Researcher: The target is a stress responsive A/B barrel domain. Its site is a mostly helical surface with an adjoining loop, rich in charged side chains.

Target sequence: MIKHIVMWTLKEKAEGASKKENIAKMKAMLESLEDKIEEIKAFEVGVNYNDSKAAHDLLLYSEFEDKDALARYQVHPDHVKVAEFVRAVTEDRAVVDYQL

Starting antibody Fv: VH: EVQLVQSGAEVKKPGSSVKVSCKASGGPLIYYDISWVRQAPGQGLEWMGGIFQLLDDTNYAQKFQGRVTITADESTSTAYMELSSLRSEDTAVYYCARLPLTPSDKKGSWGQGTLVTVSS VL: NFMLTQPHSVSESPGKTVTISCTRSSGPIRKHKIYWYQQRPGSAPTTVIYRNNQRASGVPDRFSGSIDSSSNSASLTISGLKTEDEADYYCQSYDFSLDALVFGGGTKLTVL

Predicted starting complex, target first:
């Protein structure tokens, strides 16, 4: 089981919308993937509530059967559409991929 | 809480088209994956297609490909399903619904249904 | 693609437990998410269970969902059966090859 954890900070304004609006859009887009991409075994999108210097704005927790499943997820057409929007509205991205 | 309110019942002749509306209240339609599901008298549920505006994603059941068009208007928070070349077998109740449920929307909602009767 | 097969009808007495099955025709059911809907006569469906075993908001905890890999089926279990549970029940899953939702044929639950 592969764990894929991603955190983002969002731009204050992008794609004609505020950070708050883009967090809501990004969350809705990410959540739409769970039932449409077979490779996803677990999927959780969290919005940060605590404004600290180390804080990011949004988190994805996800699980995949193996490394090949993660790779197929990343190139899935619906994921590619979401990734395009994510890239346009985010400033920073951090990733941890691990296996237990 | 988002509620889905559909347009009223319609009686249609074979060969014509019907366009059913589904208006969302209590939140923007664009955040929801909206499905259209029909139910013929005494029959089960049949998925026709769906739309998710944020991803510009529209899908149709193979059976209805070429006869069904699903659209949405963000400014009015309204989704539409148009079924063309109507036959008597298209007599059914047509539902819109937010499917599938997500952690952000654990209740979901179904419209009240729209009876479409196709008769000569 | 695949089909979801449900029994046409089931019946049981108030206070008892009933289980409604949903069998997937091809591909392992454990790799998919199963949803359950309740439809009372004359009403629109409502969601009871999402993602195999999660209750929708407002659904009593006597409703539960489960997956059995050995029979390639999902189950909706209703304990402490009440007369208000009399309804049609549908399972549903996503067909990744067609990008489509698939419903089971439905099960009429009678509470006698």
């Amino acid at each position: 089981m592969i764990k894929h954890i991603v955190m983002w900070t969002l731009k204050e304004k992008a794609e004609g919308a505020s950070k708050k609006e883009n967090i809501a859009k990004m969350k809705a887009m990410l959540e739409s993937l769970e039932d449409k991409i077979e490779e996803i075994k677990a999927f959780e999108v969290g919005v940060n509530y605590n404004d600290s210097k180390a804080a990011h704005d949004l988190l994805l927790y996800s699980e995949f059967e193996d490394k090949d499943a993660l790779a197929r997820y990343q190139v899935h057409p619906d994921h590619v559409k979401v990734a395009e929007f994510v890239r346009a509205v985010t400033e920073d991205r951090a990733v941890v991929d691990y296996q237990l | 809480e988002v509620q889905l309110v559909q347009s009223g019942a319609e009686v249609k002749k074979p060969g014509s088209s019907v366009k059913v509306s589904c208006k969302a209240s209590g939140g923007p339609l664009i955040y929801y994956d909206i499905s259209w599901v029909r139910q013929a008298p005494g029959q089960g549920l049949e998925w026709m297609g769906g739309i998710f505006q944020l991803l510009d994603d529209t899908n149709y059941a193979q059976k209805f490909q070429g006869r069904v068009t699903i659209t949405a208007d963000e400014s009015t928070s309204t989704a539409y399903m148009e079924l063309s070349s109507l036959r008597s077998e298209d007599t059914a109740v047509y539902y819109c619904a937010r499917l599938p449920l997500t952690p952000s929307d654990k209740k979901g909602s179904w419209g009240q249904g729209t009876l479409v009767t196709v008769s000569s | 693609n695949f089909m979801l097969t449900q029994p046409h009808s089931v019946s049981e007495s108030p206070g008892k437990t009933v289980t409604i099955s949903c069998t997937r025709s091809s591909g392992p059911i454990r790799k998919h998410k199963i949803y359950w809907y309740q439809q009372r006569p004359g009403s629109a469906p409502t969601t009871v269970i999402y993602r195999n075993n999660q209750r929708a908001s407002g659904v009593p905890d006597r409703f539960s969902g489960s997956i059995d890999s050995s029979s390639n089926s999902a189950s909706l279990t209703i304990s402490g059966l009440k007369t208000e549970d009399e309804a049609d029940y549908y399972c549903q899953s996503y067909d990744f090859s067609l990008d489509a939702l698939v419903f089971g044929g439905g099960t009429k639950l009678t509470v006698l």

Modeller: Every structure and binding outcome here is a computational prediction, not an assay result. Numbering is sequential along each chain. Binder residues are marked VH or VL; the others belong to the target.

Researcher: The first round is F to Y at VH position 52, in CDR-H2, where phenylalanine rests against S32. Does it do anything to predicted binding?

Modeller: Yes, it weakens it greatly. No reliable pose emerges, so I can only infer that the added hydroxyl fits poorly against the helix.

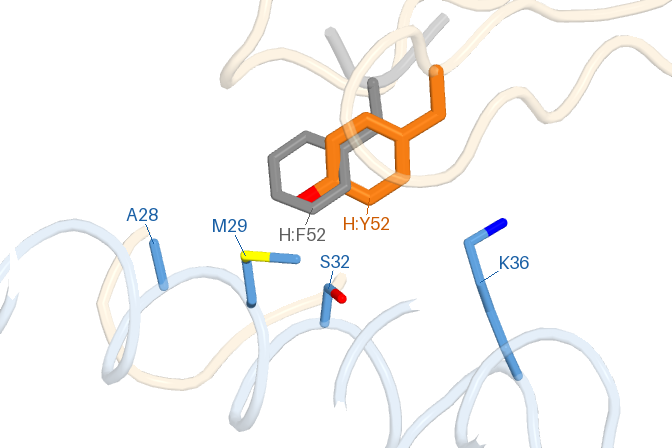
F to Y at VH position 52, with the old side chain gray, the new one orange and target A28, M29, S32 and K36 blue. Each close-up shows one of several predicted models, with close polar atoms joined by dashes; the discussion ignores those that don't recur across predictions.

Researcher: VH L54 touches K25 and M29. Is L to E at position 54 a predicted improvement?

Modeller: No, a large step backward, with no dependable pose. Methionine and lysine's hydrocarbon stem probably make poor surroundings for a carboxylate.

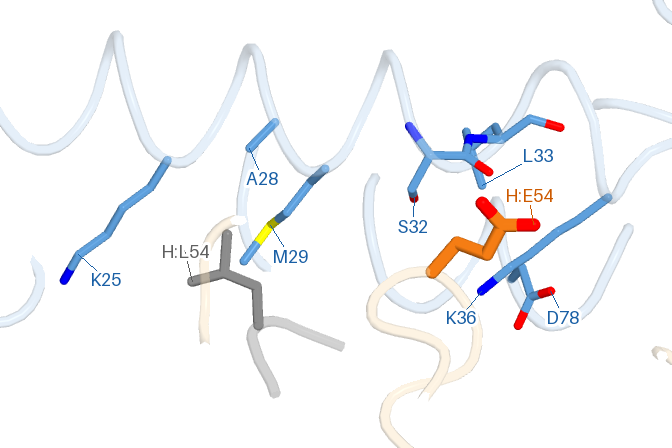
L to E at VH position 54, overlaid on the earlier pose, with target K25 and M29.

Researcher: What would you expect from F to S at VH position 52, beside S32, plus R to K at VL position 51, where arginine lies against E34 and forms a salt bridge?

Modeller: Expect roughly unchanged binding, so neither is kept. Lysine preserves the bridge, while serine only grazes K36. VH L54 gains A28, but VH L55 loses M29 and V82, and VH D57 its bridge to K36. The ring seems dispensable in this pairing.

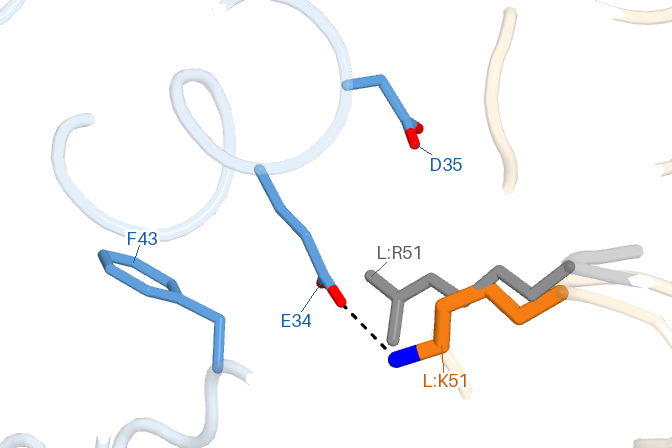
R to K at VL position 51, with target E34 and D35.

Researcher: Next is T to M at VH position 102, which skims E31, with F to L at VL position 96, which covers K36, I37 and E38. Help or liability?

Modeller: A predicted liability, with an uncertain pose. Leucine may cover that stretch less well than a flat ring, though methionine could equally be responsible.

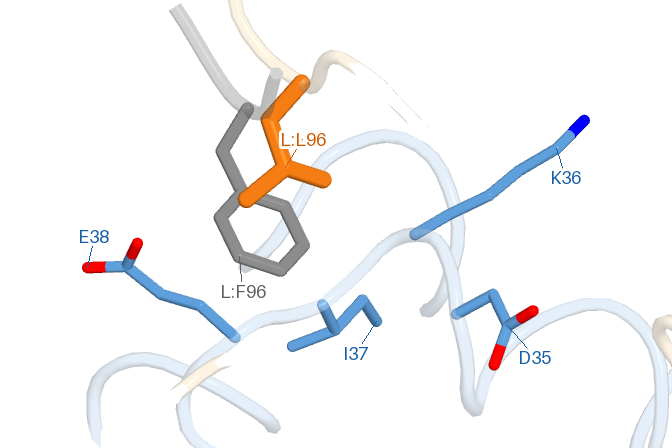
F to L at VL position 96, with target K36, I37 and E38.

Researcher: Take L to E at VH position 54, against K25 and M29, with R to K at VL position 51, the partner of E34. Is that predicted to bind better than the running best?

Modeller: No, far more poorly, and the pose is unresolved. Glutamate is the likelier cause, since it does similar harm alone.

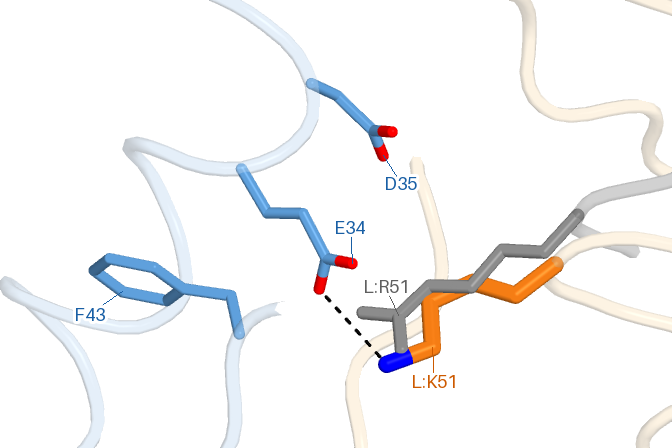
R to K at VL position 51, with target E34, D35 and F43.

Researcher: Do F to T at VH position 52 and L to K at VH position 54 affect predicted binding? The originals touch S32, and K25 and M29, respectively.

Modeller: Yes, they weaken it sharply, leaving no trustworthy pose. Neither is isolated, but VH position 54 may dislike either charge.

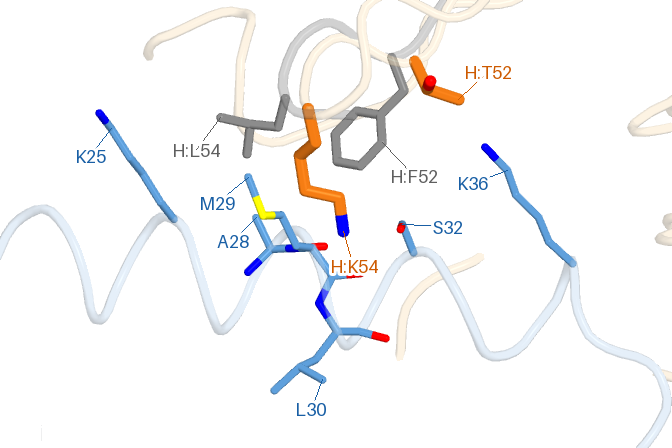
F to T at VH position 52 and L to K at VH position 54, overlaid on the earlier pose, with target K25, M29 and S32.

Researcher: VH L55 nestles against M29 and V82, and VH S104 hydrogen-bonds to K27 and E31. Is L to Y at position 55 with S to A at position 104 an improvement?

Modeller: No, the prediction is much worse, without a settled pose. Tyrosine may be too bulky, and alanine lacks serine's hydrogen-bonding hydroxyl.

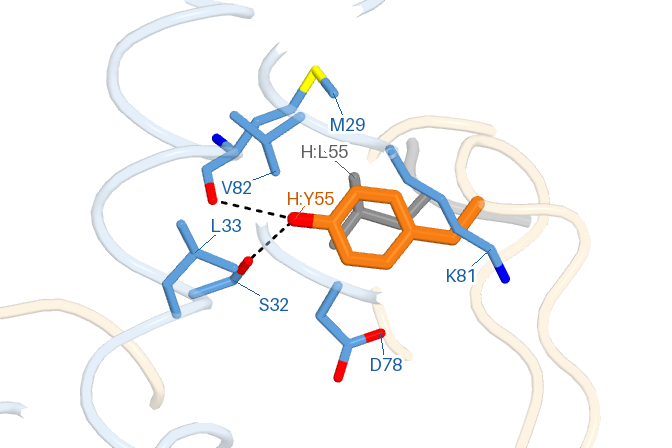
L to Y at VH position 55, with target M29, K81 and V82.

Researcher: What about L to Y at VH position 55 with F to M at VL position 96? The leucine meets M29 and V82, the phenylalanine K36 through E38.

Modeller: Expect much weaker binding. No clear pose forms. The recurring tyrosine is suspect, although losing the VL ring could contribute.

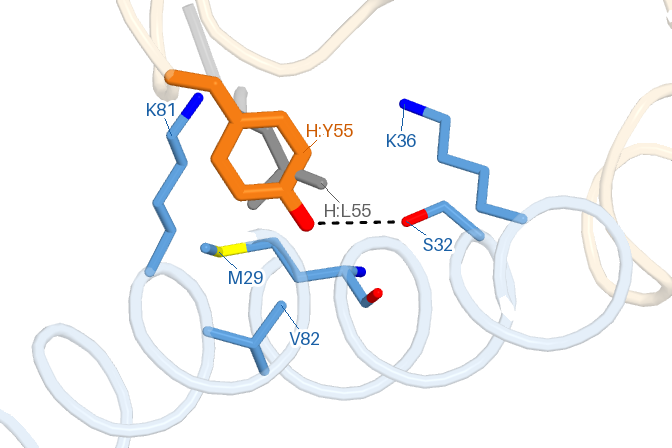
L to Y at VH position 55, with target M29, K36 and V82.

Researcher: VH Y31 leans on A24 and K25, and VL R51 pairs with E34. Do Y to F at position 31 and R to G at position 51 help or hurt?

Modeller: They are a severe predicted liability, with no reliable geometry. Glycine cannot make the salt bridge, which plausibly matters, but the missing tyrosine hydroxyl may too.

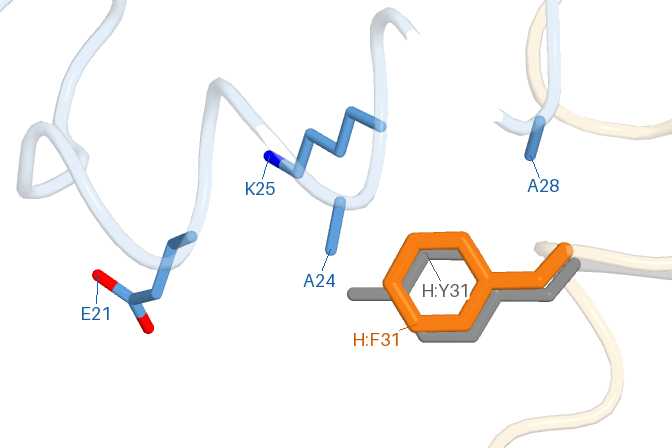
Y to F at VH position 31, with target A24 and K25.

Researcher: VL Y35 presses on D35 and hydrogen-bonds to it. Does Y to N at VL position 35 give a better predicted binder?

Modeller: No, a poorer one, whose placement is uncertain. Asparagine can hydrogen-bond but is probably too short to reach the aspartate.

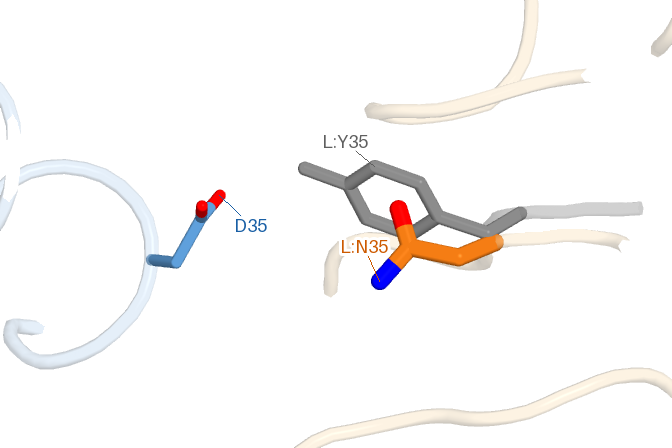
Y to N at VL position 35, with target D35.

Researcher: Does predicted binding move with L to E at VH position 54, next to K25 and M29, plus R to I at VL position 51, bridged to E34?

Modeller: Yes, it drops steeply, and no pose is convincing. Losing the bridge probably compounds the cost of putting charge on a nonpolar patch.

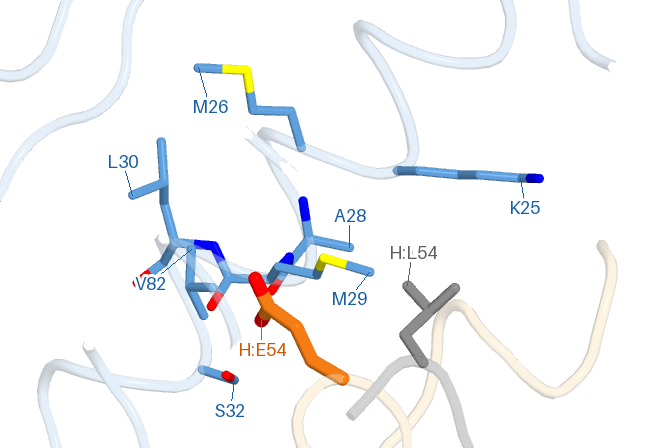
L to E at VH position 54, overlaid on the earlier pose, with target K25, A28 and M29.

Researcher: VH D57 bridges to K36 and sits near D78, while VL F96 covers K36 through E38. Is D to K at position 57 with F to H at position 96 an improvement?

Modeller: Yes, a predicted improvement, and it replaces the start as the running best. Lysine forms a salt bridge with D78, trading the K36 bridge for attraction where like charges had met. Histidine keeps the ring's contacts and hydrogen-bonds to the D35 backbone. Either could explain the gain.

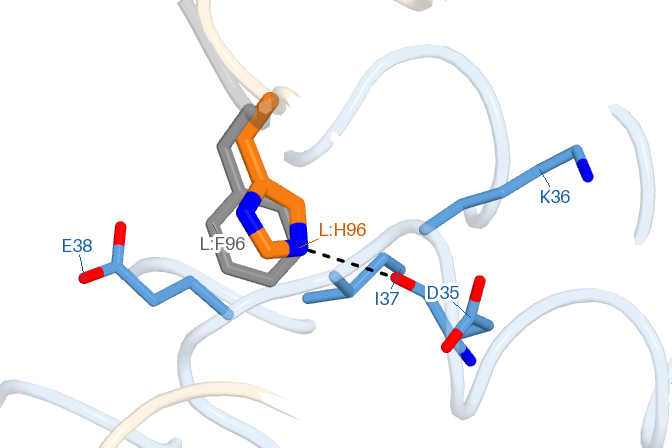
F to H at VL position 96, with target D35, K36, I37 and E38.

Researcher: On that design, what would you expect from F to N at VH position 52, against S32, and Y to E at VL position 94, against D35 and K36?

Modeller: Expect far weaker binding, with no credible pose. Glutamate may repel D35, though the asparagine's share cannot be separated.

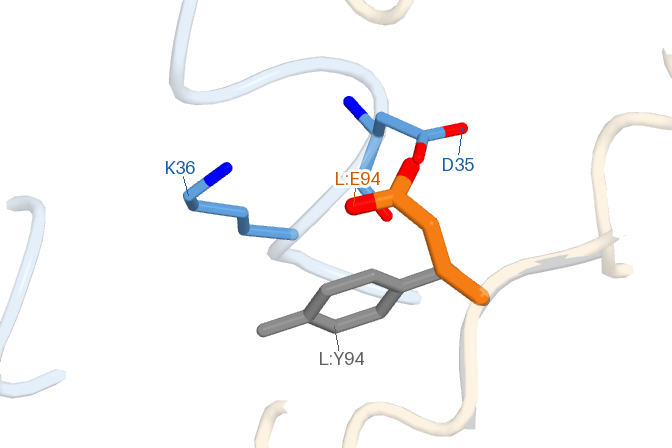
Y to E at VL position 94, overlaid on the earlier pose, with target D35 and K36.

Researcher: VH L55 now touches M29 and makes a backbone hydrogen bond to K81, which VH D56 just brushes. Do L to Y at position 55 and D to W at position 56 help or hurt?

Modeller: They hurt badly in the prediction, leaving the pose undefined. Two large rings may crowd the helices. Every variant with this tyrosine fares badly, though it never appears alone.

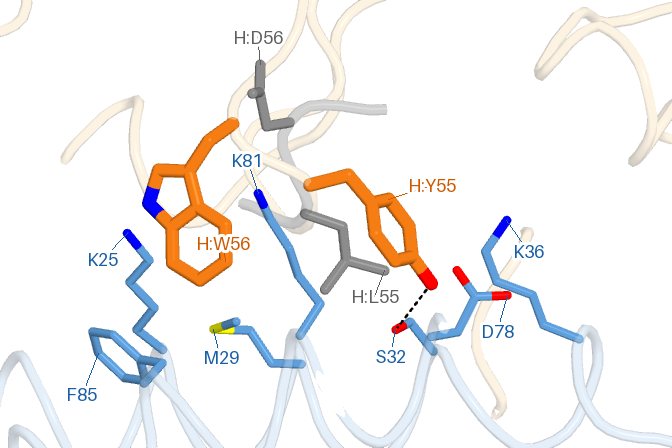
L to Y at VH position 55 and D to W at VH position 56, with target M29, D78 and K81.

Researcher: Consider T to N at VH position 102, which contacts E31, and R to E at VL position 30, which has no lasting target contact. Is that a better predicted binder?

Modeller: Yes, and both carry forward. Asparagine stays against E31 and adds a hydrogen bond, while VH L55 picks up V82. The amide may be what helps, but it is not isolated; contacts cannot explain any contribution from VL E30, which has no steady partner either.

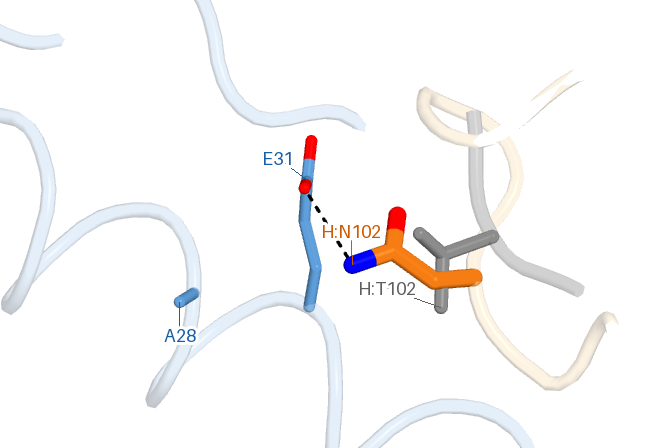
T to N at VH position 102, with target A28 and E31.

Researcher: VL Y94 now rests on K36. Does Y to R at position 94 do anything to predicted binding?

Modeller: Yes, it strengthens it, giving a new running best. Arginine keeps the K36 contact and forms a salt bridge with D35, which apparently outweighs the positive charge nearby. VH Y31 and VH L54 also pick up A28.

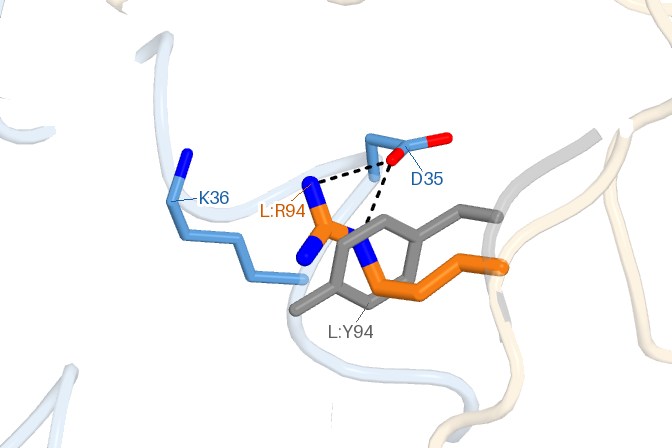
Y to R at VL position 94, with target D35 and K36.

Researcher: VH P103 touches E31, and VL H96 bonds to the D35 backbone while covering K36 through E38. Is P to L at position 103 with H to D at position 96 an improvement?

Modeller: No, a large predicted step backward. Leucine meets F43 and E44 instead. Aspartate loses histidine's contacts and sits close to E38, so repulsion is a plausible cause, though removing proline may also reshape CDR-H3.

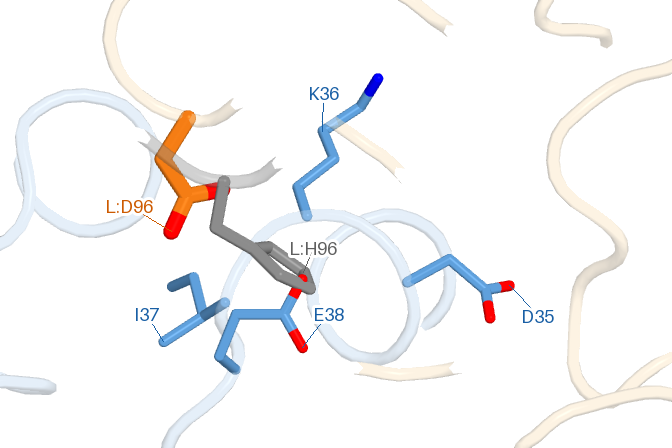
H to D at VL position 96, with target D35, K36, I37 and E38.

Researcher: What would you expect from F to H at VH position 52, where the ring still lies on S32?

Modeller: Expect weaker binding. Histidine hardly reaches S32, VH L54 loses A28, and VH L55 loses its bond to K81. CDR-H2 may shift unfavorably; losing S32 alone cannot explain it, since the serine variant holds level.

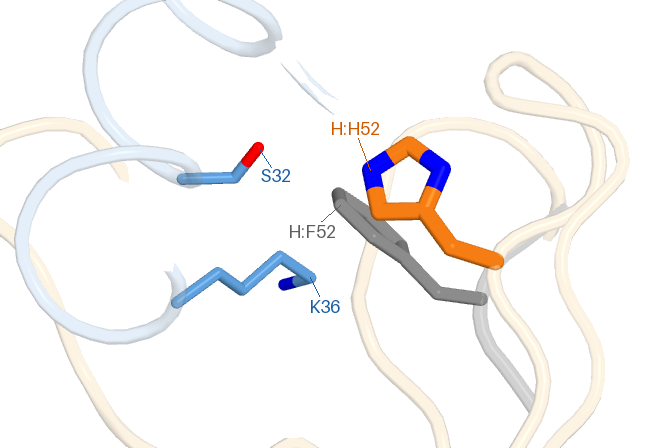
F to H at VH position 52, with target S32 and K36.

Researcher: Which design is best overall?

Modeller: The one carrying VH K57 and VH N102 with VL E30, VL R94 and VL H96. Its predicted binding is far better than the start's, and its interface is confidently modelled.

Final sequence: VH: EVQLVQSGAEVKKPGSSVKVSCKASGGPLIYYDISWVRQAPGQGLEWMGGIFQLLDKTNYAQKFQGRVTITADESTSTAYMELSSLRSEDTAVYYCARLPLNPSDKKGSWGQGTLVTVSS VL: NFMLTQPHSVSESPGKTVTISCTRSSGPIEKHKIYWYQQRPGSAPTTVIYRNNQRASGVPDRFSGSIDSSSNSASLTISGLKTEDEADYYCQSRDHSLDALVFGGGTKLTVL

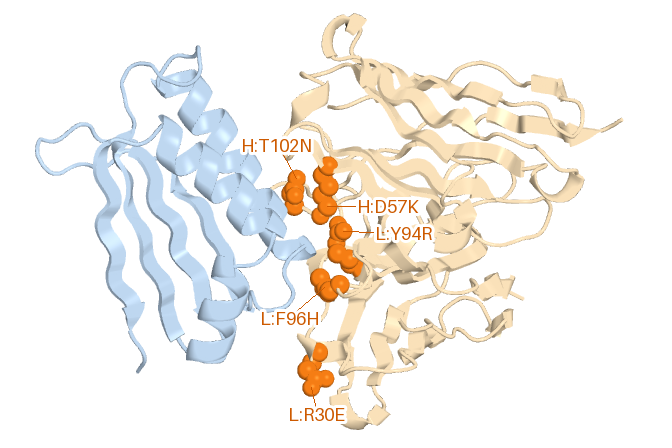
The whole final complex, with the target pale blue, the binder pale orange and side chains that differ from the start as orange spheres.

Researcher: What does this target want from a binder?

Modeller: The predictions favor complementary charges: VL R94 for D35, arginine or perhaps lysine at VL position 51 for E34, VH K57 for D78, and VH D33 for K36. They favor leucines at VH positions 54 and 55 around M29, the long reach of VL Y35 to D35, and a hydrogen-bonding ring at VL position 96 along D35 through E38. Small polar side chains at VH positions 102 and 104 appear to suit the surface around E31 and S32. Support for VH K57, VH N102 and VL H96 comes only from paired replacements.

They argue against glutamate at VH position 54, tyrosine or histidine in place of VH F52, and shortening VL Y35 to asparagine. Less directly, they disfavor lysine at VH position 54, bulky rings at VH positions 55 and 56, losing the positive charge at VL position 51, and acids at VL positions 94 and 96, which face the target's own D35 and E38.